User: The target is a peptidylprolyl isomerase from Metatheria, and the binder is an antibody Fv.
Target sequence: MGVEIETISPGDGRTFPKKGQTCVVHYTGMLQNGKKFDSSRDRNKPFRFKIGRQEVIKGFEDGTAQMSLGQRAKLTCTPDVAYGATGHPGVIPANATLIFDVELLRSCRSQPDVHKPGPSPPAAGDPASSSLLTWN
Starting heavy and light variable chains: VH: EVKLVESGGGLVKPGGSLKLSCAASGFILHSFISSWVRQTPEKRLEWVATILPFMEISYSLDSVKGRFTFFRDNARNTLYLQMSSLRSEDTAMYFCSRRSDSTGMAYWGQGTLVTVSS VL: DVLMTQTPLSLPVGLGDQASISCRSSQSLVDSNGNNYLEWYLQKPGQSPKLLIYKASNRASGVPDRFSGSGSGTDFTLKISRVEAEDLGVYYCFQLLMRESTFGGGTKLEIK

The two are predicted to dock like this:
Amino acid sequence: MGVEIETISPGDGRTFPKKGQTCVVHYTGMLQNGKKFDSSRDRNKPFRFKIGRQEVIKGFEDGTAQMSLGQRAKLTCTPDVAYGATGHPGVIPANATLIFDVELLRSCRSQPDVHKPGPSPPAAGDPASSSLLTWN
Amino acid sequence: EVKLVESGGGLVKPGGSLKLSCAASGFILHSFISSWVRQTPEKRLEWVATILPFMEISYSLDSVKGRFTFFRDNARNTLYLQMSSLRSEDTAMYFCSRRSDSTGMAYWGQGTLVTVSS
Amino acid sequence: DVLMTQTPLSLPVGLGDQASISCRSSQSLVDSNGNNYLEWYLQKPGQSPKLLIYKASNRASGVPDRFSGSGSGTDFTLKISRVEAEDLGVYYCFQLLMRESTFGGGTKLEIK
Repeated sequence: MGVEIETISPGDGRTFPKKGQTCVVHYTGMLQNGKKFDSSRDRNKPFRFKIGRQEVIKGFEDGTAQMSLGQRAKLTCTPDVAYGATGHPGVIPANATLIFDVELLRSCRSQPDVHKPGPSPPAAGDPASSSLLTWN
Repeated sequence: EVKLVESGGGLVKPGGSLKLSCAASGFILHSFISSWVRQTPEKRLEWVATILPFMEISYSLDSVKGRFTFFRDNARNTLYLQMSSLRSEDTAMYFCSRRSDSTGMAYWGQGTLVTVSS
Repeated sequence: DVLMTQTPLSLPVGLGDQASISCRSSQSLVDSNGNNYLEWYLQKPGQSPKLLIYKASNRASGVPDRFSGSGSGTDFTLKISRVEAEDLGVYYCFQLLMRESTFGGGTKLEIK
């Protein structure tokens, strides 16, 4: 089943990300054997993405959408909501289940900055049909 | 038409910093694997980094870790390479590339030249 | 840490000749599914590299059938059955199985 969520620390229980909002999180990504492959905490920079825009893997997006403000949770993403049967050799193994320790720091309505354009239009070759990536 | 255009190269002293840009058009950048590849004055090609789609997961040469930072601005459809603590051996033409579907790096920019010299 | 060794470094040929370029890796490039993660690129003077072959033997879109890749594990070969003027330039092999991807040193294909 795509993503499973286990709460590490509760959030407010009422403020959930909505489509189009910018989520600000800290996360640590691990393989099932505990090997870390990525962490925003190691970069000392919270990770930002717009929910509902396919900017992250599906399991991360679906899992974060179910988290409330301030919640820290373990997201377990099966390959079908991560990088699929192919993975990325040398980094993410084939058929890898990915585990993310995610803390939802804030979610807020995105508004265009005077110095920033609006969202990019969708491009031809949407990843759902791409053979480079198998996640959908 | 898929296009990649690098910019931001220039002459810089050892220890200096530069920020390179790779502006993408004709596709959504964050949906594809992107790479930075550099070519030295001796014409040797060196892979610098790969940036995975849908996250900011990247992996790079050990020699540039801690000095080079890779990130994307999805709103501008642009990949960035922030370089710091530059060394003379970082002198190269820097290319960004995109992998096509399940194939190799089929799309490349024209490159931007970085020269690290006193 | 994977060393990619190309031979020869320079390959003079006549137009219409067959050319053969070797690439050897210090470690096997085969994954658990049997795929060889070895690519070939051509760089013509003043141009960016262009993909020729992926997964050791598959021609990229638009690449003429006179180009063929073969080999497995640690030993790989690029062959050009009939060299044409537009084939001249520097050929690079590239491995992407390991965490640090590496290029070979290049083989310059030139007119003798």
Every complex here is modelled and every effect on binding is a prediction scored from that model, not a measurement.
Counting residues sequentially along each chain, trial 1 joins heavy-chain F54W with light-chain L97M/R99F. What happens?

Model: Heavy-chain Phe54, in CDR-H2, packs against target Gln54, Glu55, Val56 and Ile57, and its backbone hydrogen-bonds with the backbone of Val56 and Ile57. In CDR-L3, light-chain Leu97 makes a backbone-to-backbone hydrogen bond with target Gly90, which Arg99 only grazes. The triple mutant is predicted to destabilize the complex strongly, so the start remains the running best. The model finds no dependable placement for it, so new contacts can't be read. The bulkier Trp may fit poorly where Phe sat, but the three mutations are not separated.

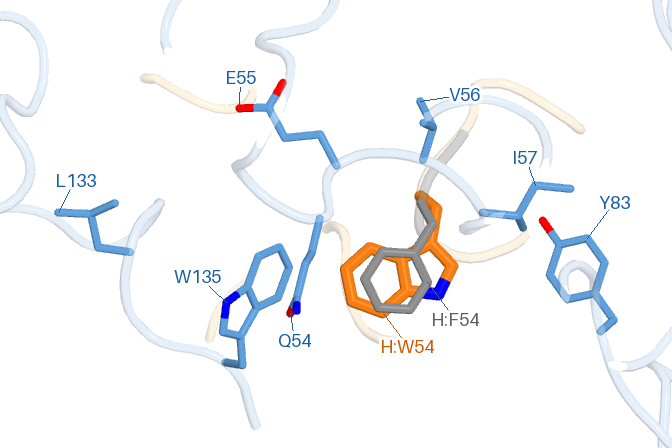
Heavy-chain F54W near target Gln54, Glu55, Val56, Ile57 and Trp135, with the old side chain gray, the new one orange and the target's residues blue. Dashes in these pictures mark polar contacts in a single prediction; only those that persist from model to model count as bonds in the text.

User: Trial 2 returns to the start and makes heavy-chain I28D/S31Y/S100T. What do those positions do?

Model: Ile28 and Ser31 sit in CDR-H1 and Ser100 in CDR-H3; none has a steady contact with the target. The combination is nonetheless inferior by the score, a plain loss, and is not kept. Its modelled pose is unreliable, and the starting contacts don't explain the result.

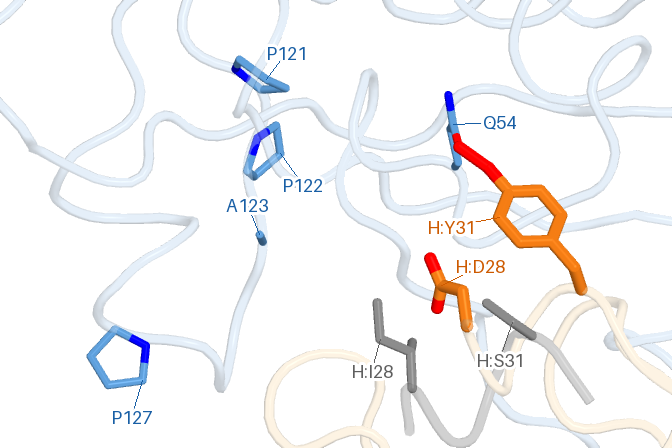
Heavy-chain S31Y and I28D, with target Gln54, Pro121, Pro122, Ala123 and Pro127.

User: In trial 3, heavy-chain I33R/F54G is combined with light-chain L97G, again on the start. How does it fare?

Model: Heavy-chain Ile33, in CDR-H1, packs on target His88. Phe54 and light-chain Leu97 have the roles described in trial 1. By the score this variant is far inferior to the running best, which stays unchanged. No trustworthy pose emerges. Gly54 has no side chain to replace the Phe ring, a likely cost, though Arg33 and light-chain Gly97 could also contribute.

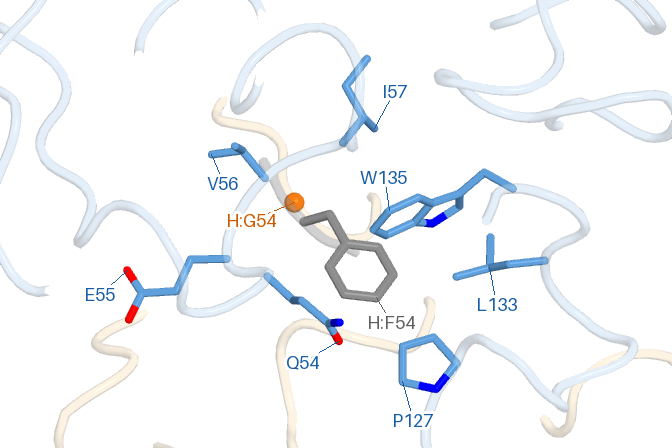
Heavy-chain F54G laid onto the earlier design's pose, near target Gln54, Glu55, Val56, Ile57 and Trp135.

User: Trial 4 tests heavy-chain L52F/I57Y with light-chain L96I on the same background. What is at stake?

Model: Both heavy-chain residues are in CDR-H2: Leu52 packs on target His88, and Ile57 on Phe37, Asp38 and Tyr83. Light-chain Leu96, in CDR-L3, just brushes Pro89. The set is predicted to destabilize the complex by a large margin, and the start carries on. Again the placement is too uncertain to read. Two larger aromatic side chains may crowd this surface, but the trial can't say which mutation does the harm.

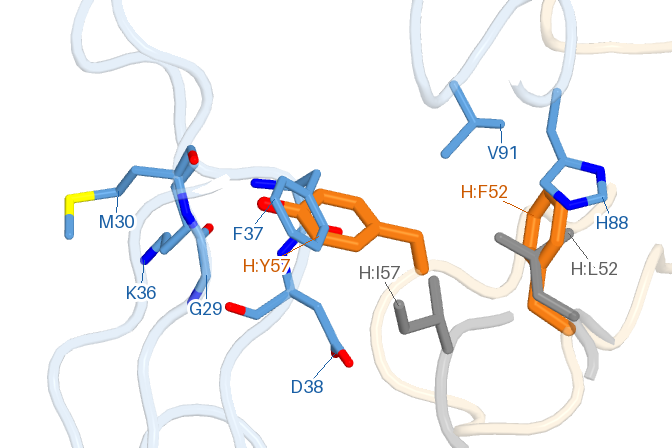
Heavy-chain I57Y and L52F laid onto the earlier design's pose, near target Phe37, Asp38, His88 and Val91.

User: Trial 5 is heavy-chain G26E/F32L/D101T, still on the start. Do these residues touch the target?

Model: Not steadily. Gly26 and Phe32 belong to CDR-H1, Asp101 to CDR-H3. Even so, the variant comes out plainly inferior by the score and is set aside. With no reliable pose and no starting contacts to lose, the cause stays open.

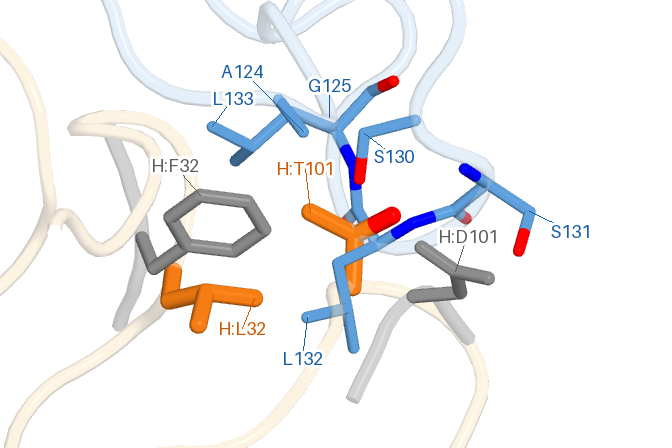
Heavy-chain D101T and F32L laid onto the earlier design's pose, near target Ala124, Gly125, Ser130, Ser131, Leu132 and Leu133.

User: Trial 6 makes one mutation to the start, heavy-chain S100D. What does adding a negative charge there do?

Model: Ser100, in CDR-H3, has no steady target contact. The change is predicted to be about neutral, and the start is retained. The pose shifts, but Asp100 has no steady contact either, which may be why the added charge matters little.

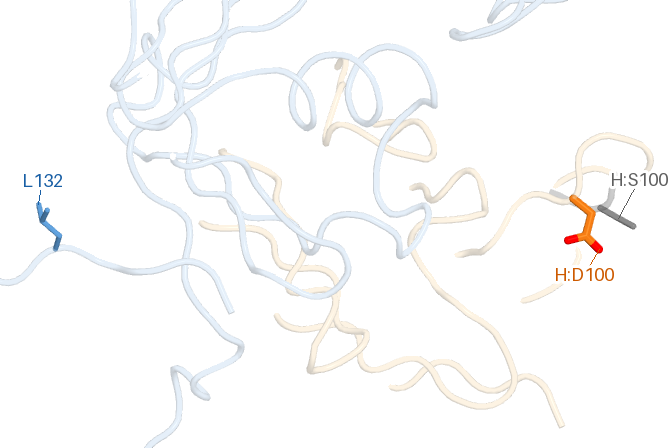
Heavy-chain S100D, with target Leu132.

User: Trial 7 trims a side chain on the start: heavy-chain I33A. What follows?

Model: Ile33 packs on target His88. This mutation is predicted to stabilize the complex by a large margin, so I33A is carried forward in the new running best. Ala33 now only skims His88. The pose moves, heavy-chain Met55 gains packing on target Phe100, and framework Asn74 loses its packing on Glu55. The smaller side chain may relieve crowding and let the neighbouring loop settle better.

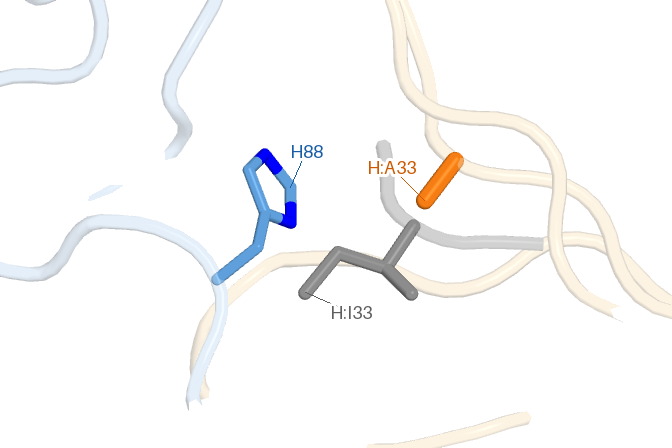
Heavy-chain I33A beside target His88.

User: On that I33A design, trial 8 makes heavy-chain M55S/D101L and light-chain M98Y. What did the old residues touch?

Model: Heavy-chain Met55, in CDR-H2, packs among target Tyr27, Val56, Ile57, Phe60 and Phe100. Asp101 grazes Thr86, and light-chain Met98, in CDR-L3, grazes Gly90. The combination is far inferior by the score, so the I33A design stands. Ser55 hydrogen-bonds to Tyr83, and Leu101 packs on Thr86, His88 and Pro89, while light-chain Tyr98 still makes only slight contact with Gly90. Heavy-chain Ile57 also loses Tyr83. Small, polar Ser probably fills the greasy site poorly, though the other mutations may share the blame.

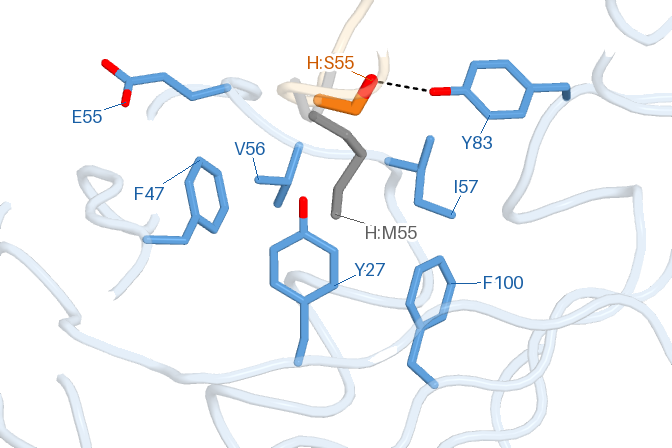
Heavy-chain M55S near target Tyr27, Val56, Ile57, Tyr83 and Phe100.

User: Trial 9 adds heavy-chain P53K and light-chain V30L/S101N to the I33A design. What changes?

Model: Heavy-chain Pro53, in CDR-H2, packs on target Tyr83 and His88, and its backbone hydrogen-bonds to Tyr83. Light-chain Val30, in CDR-L1, and Ser101, in CDR-L3, have no steady target contact. Together the mutations are superior by the score, a plain gain, and all three are carried forward. Lys53 keeps the backbone hydrogen bond and the packing on Tyr83 but gives up His88. Heavy-chain Tyr59 now packs on and hydrogen-bonds to that His, and Asn74 packs on Glu55 again. The new Tyr59 contacts may help, but the trial does not show which mutation matters.

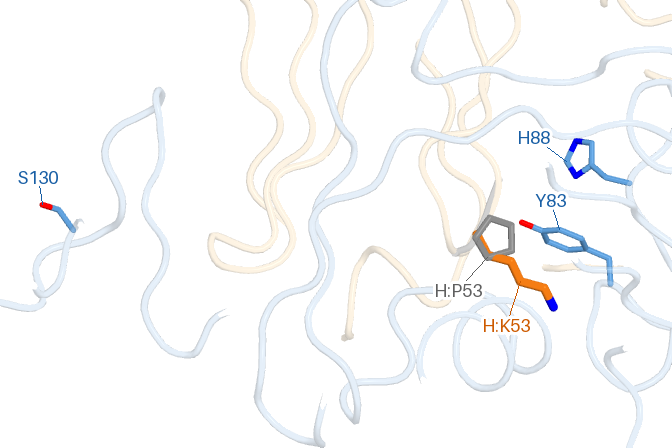
Heavy-chain P53K near target Tyr83, His88 and Ser130.

User: Trial 10 makes heavy-chain F54I alone on this new running best. Can a smaller greasy residue stand in for Phe?

Model: Phe54 here packs on target Glu55, Val56 and Ile57. The swap is predicted to destabilize the complex strongly, and Phe54 stays. Ile54 still packs on Val56 and Ile57 but not Glu55. Elsewhere, heavy-chain His30 loses Glu55, Met55 loses Tyr27 and Glu56 loses Phe47. Ile is smaller and has no aromatic ring, so it likely covers this surface less well.

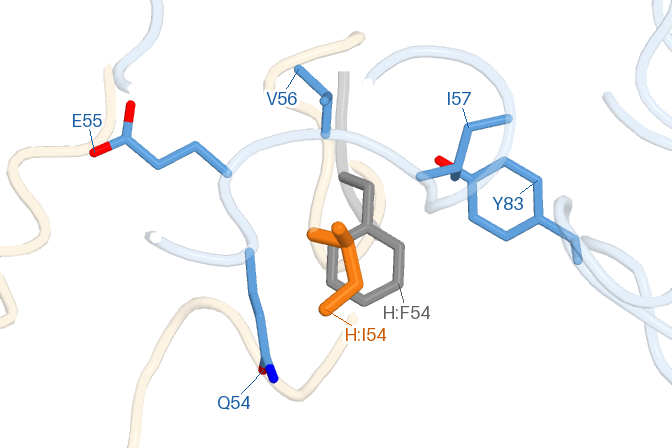
Heavy-chain F54I near target Gln54, Glu55, Val56, Ile57 and Tyr83.

User: Trial 11 goes back to the running best and makes heavy-chain E56R with light-chain N33R/Y37I. What are the starting contacts?

Model: Heavy-chain Glu56, in CDR-H2, packs on target Phe47. In CDR-L1, light-chain Tyr37 packs on Pro89 and Asn33 barely meets Ala94. The variant is plainly inferior by the score and goes no further. Yet Arg56 still packs on Phe47, Ile37 still packs on Pro89, and light-chain Arg33 packs on Ala94 and its side chain hydrogen-bonds to the backbone of Ala85. Heavy-chain Asn74 does lose Glu55, but the contacts as a whole don't account for the drop.

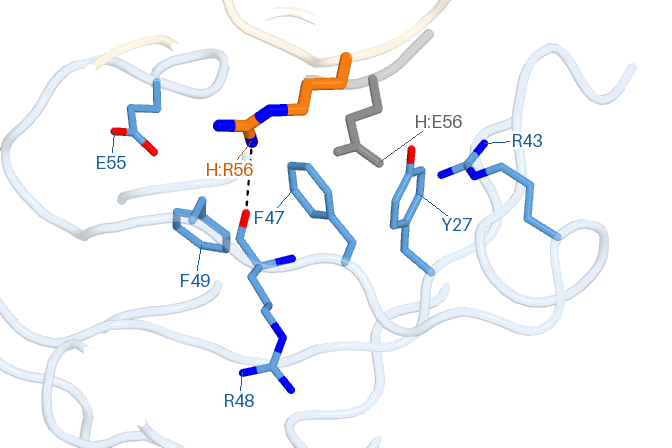
Heavy-chain E56R near target Tyr27, Arg43, Phe47 and Glu55.

User: Trial 12 is heavy-chain M55I alone on the running best. Both side chains are greasy, so does the swap matter?

Model: Met55 packs on target Tyr27, Val56, Ile57, Phe60 and Phe100, and its backbone pairs with that of Glu55. Ile is predicted to destabilize the complex by a large margin, so Met55 is kept. The model gives no dependable pose to compare. Ile is shorter and branched, which suggests that shape counts here as well as greasiness.

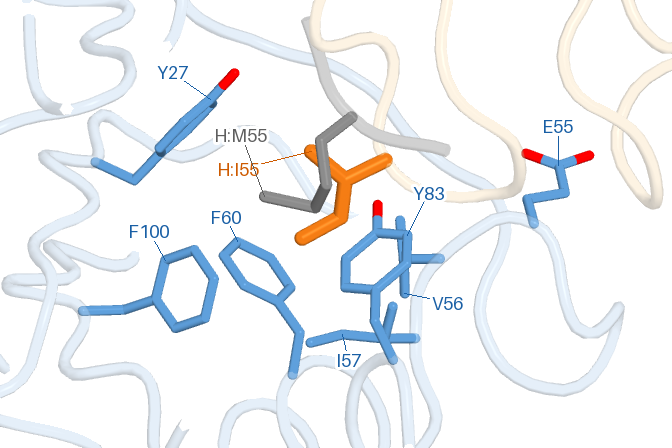
Heavy-chain M55I near target Tyr27, Glu55, Val56, Ile57, Phe60 and Phe100.

User: Trial 13 makes heavy-chain L52K, also alone on the running best. What does Leu52 contribute?

Model: It packs on target Tyr83 and His88. With Lys there, the complex is far inferior by the score, and Leu52 remains. No new contacts can be trusted, because the pose is uncertain. A likely cost is placing a positive charge where a greasy side chain had packed against rings.

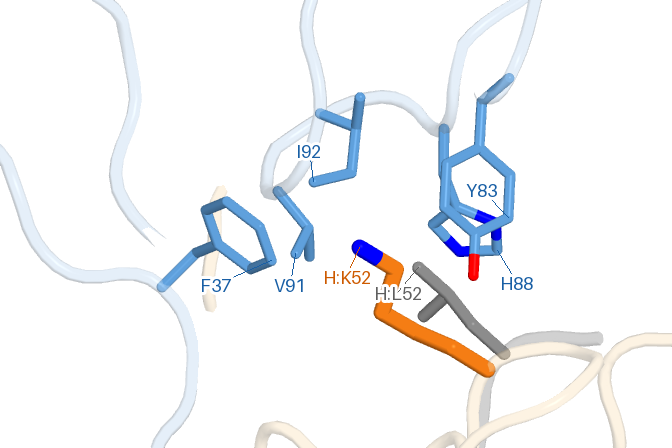
Heavy-chain L52K laid onto the earlier design's pose, near target Tyr83, His88 and Val91.

User: Trial 14 makes heavy-chain D101S on the running best. What does the predicted interface show?

Model: Asp101, in CDR-H3, only grazes target Thr86. The mutation is predicted to stabilize the complex, a plain gain, and D101S joins the running best. Ser101 touches Thr86 just as lightly, so the local contact explains little. The pose shifts, however, and heavy-chain Phe54 now packs on target Trp135; that aromatic contact may contribute.

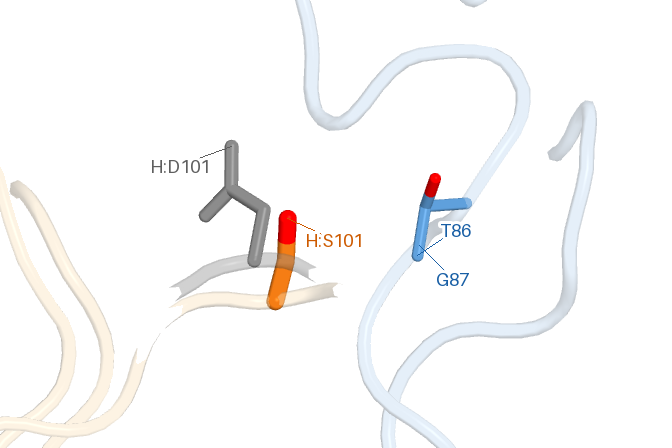
Heavy-chain D101S near target Thr86 and Gly87, with the old binder laid onto the new pose.

User: Trial 15 puts heavy-chain E56G/R99Y/S100D on the design that now includes D101S. How does it compare?

Model: Glu56 packs on target Phe47, Arg99 in CDR-H3 brushes His88, and Ser100 has no steady contact. The result is level with the running best, so none of the three is adopted. Gly56 loses Phe47, Tyr99 packs on His88, and Asp100 remains without steady contact. Ser101 gains packing on Pro89, and the His30 side chain hydrogen-bonds to the backbone of Arg53, while Phe54 loses Gln54, Glu55 and Trp135. Gains and losses may roughly cancel.

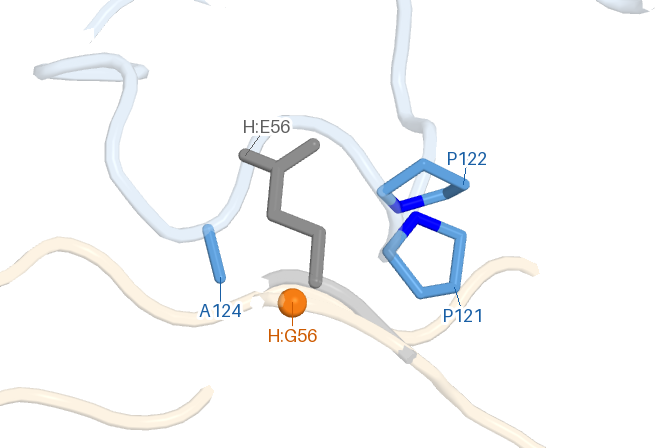
Heavy-chain E56G near target Pro121, Pro122 and Ala124, with the old binder laid onto the new pose.

User: Which design is the overall best?

Model: It is the one from trial 14, carrying heavy-chain I33A/P53K/D101S and light-chain V30L/S101N. It is predicted to be far superior to the start.
Final heavy and light variable chains: VH: EVKLVESGGGLVKPGGSLKLSCAASGFILHSFASSWVRQTPEKRLEWVATILKFMEISYSLDSVKGRFTFFRDNARNTLYLQMSSLRSEDTAMYFCSRRSSSTGMAYWGQGTLVTVSS VL: DVLMTQTPLSLPVGLGDQASISCRSSQSLLDSNGNNYLEWYLQKPGQSPKLLIYKASNRASGVPDRFSGSGSGTDFTLKISRVEAEDLGVYYCFQLLMRENTFGGGTKLEIK

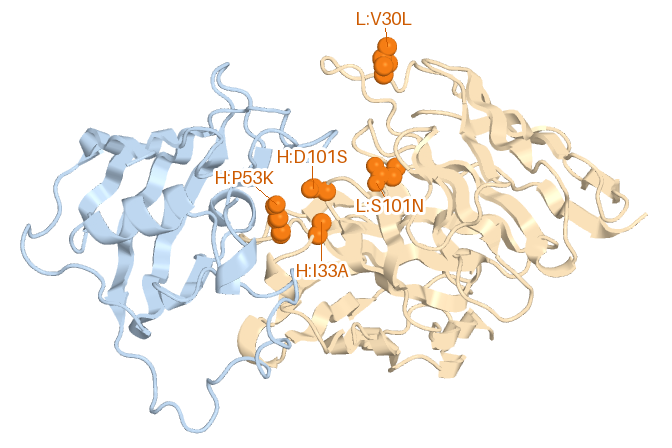
The whole final complex, with the target pale blue, the binder pale orange and the side chains that differ from the start shown as orange spheres.

User: What does this target want from a binder?

Model: The predictions favor a heavy-chain CDR-H2 that carries most of the interface. Position 54 favors Phe, an aromatic side chain packed over target Gln54 to Ile57: Ile alone is strongly unfavorable, and Trp and Gly appear only in failing combinations. Position 55 favors the long, flexible, greasy Met among Tyr27, Val56, Ile57, Phe60 and Phe100; Ile alone fails, and Ser fails in company. Position 52 favors Leu against Tyr83 and His88, and a charged Lys is best avoided. Ile57 suits Phe37, Asp38 and Tyr83, although the case against Tyr there rests on a combined trial.

Around that core, heavy-chain position 33 favors a small side chain such as Ala. Lys53 is compatible with a better complex, with its own share of the gain unresolved, and Tyr59 is worth keeping for its contacts with His88 and Val91. In CDR-H3, position 101 favors small, polar Ser over Asp, while Thr and Leu appear only in losing combinations. Position 100 seems tolerant of Asp. The light chain contributes less, chiefly Tyr37 on Pro89; replacing it with Ile was tested only alongside other mutations, so its importance remains uncertain.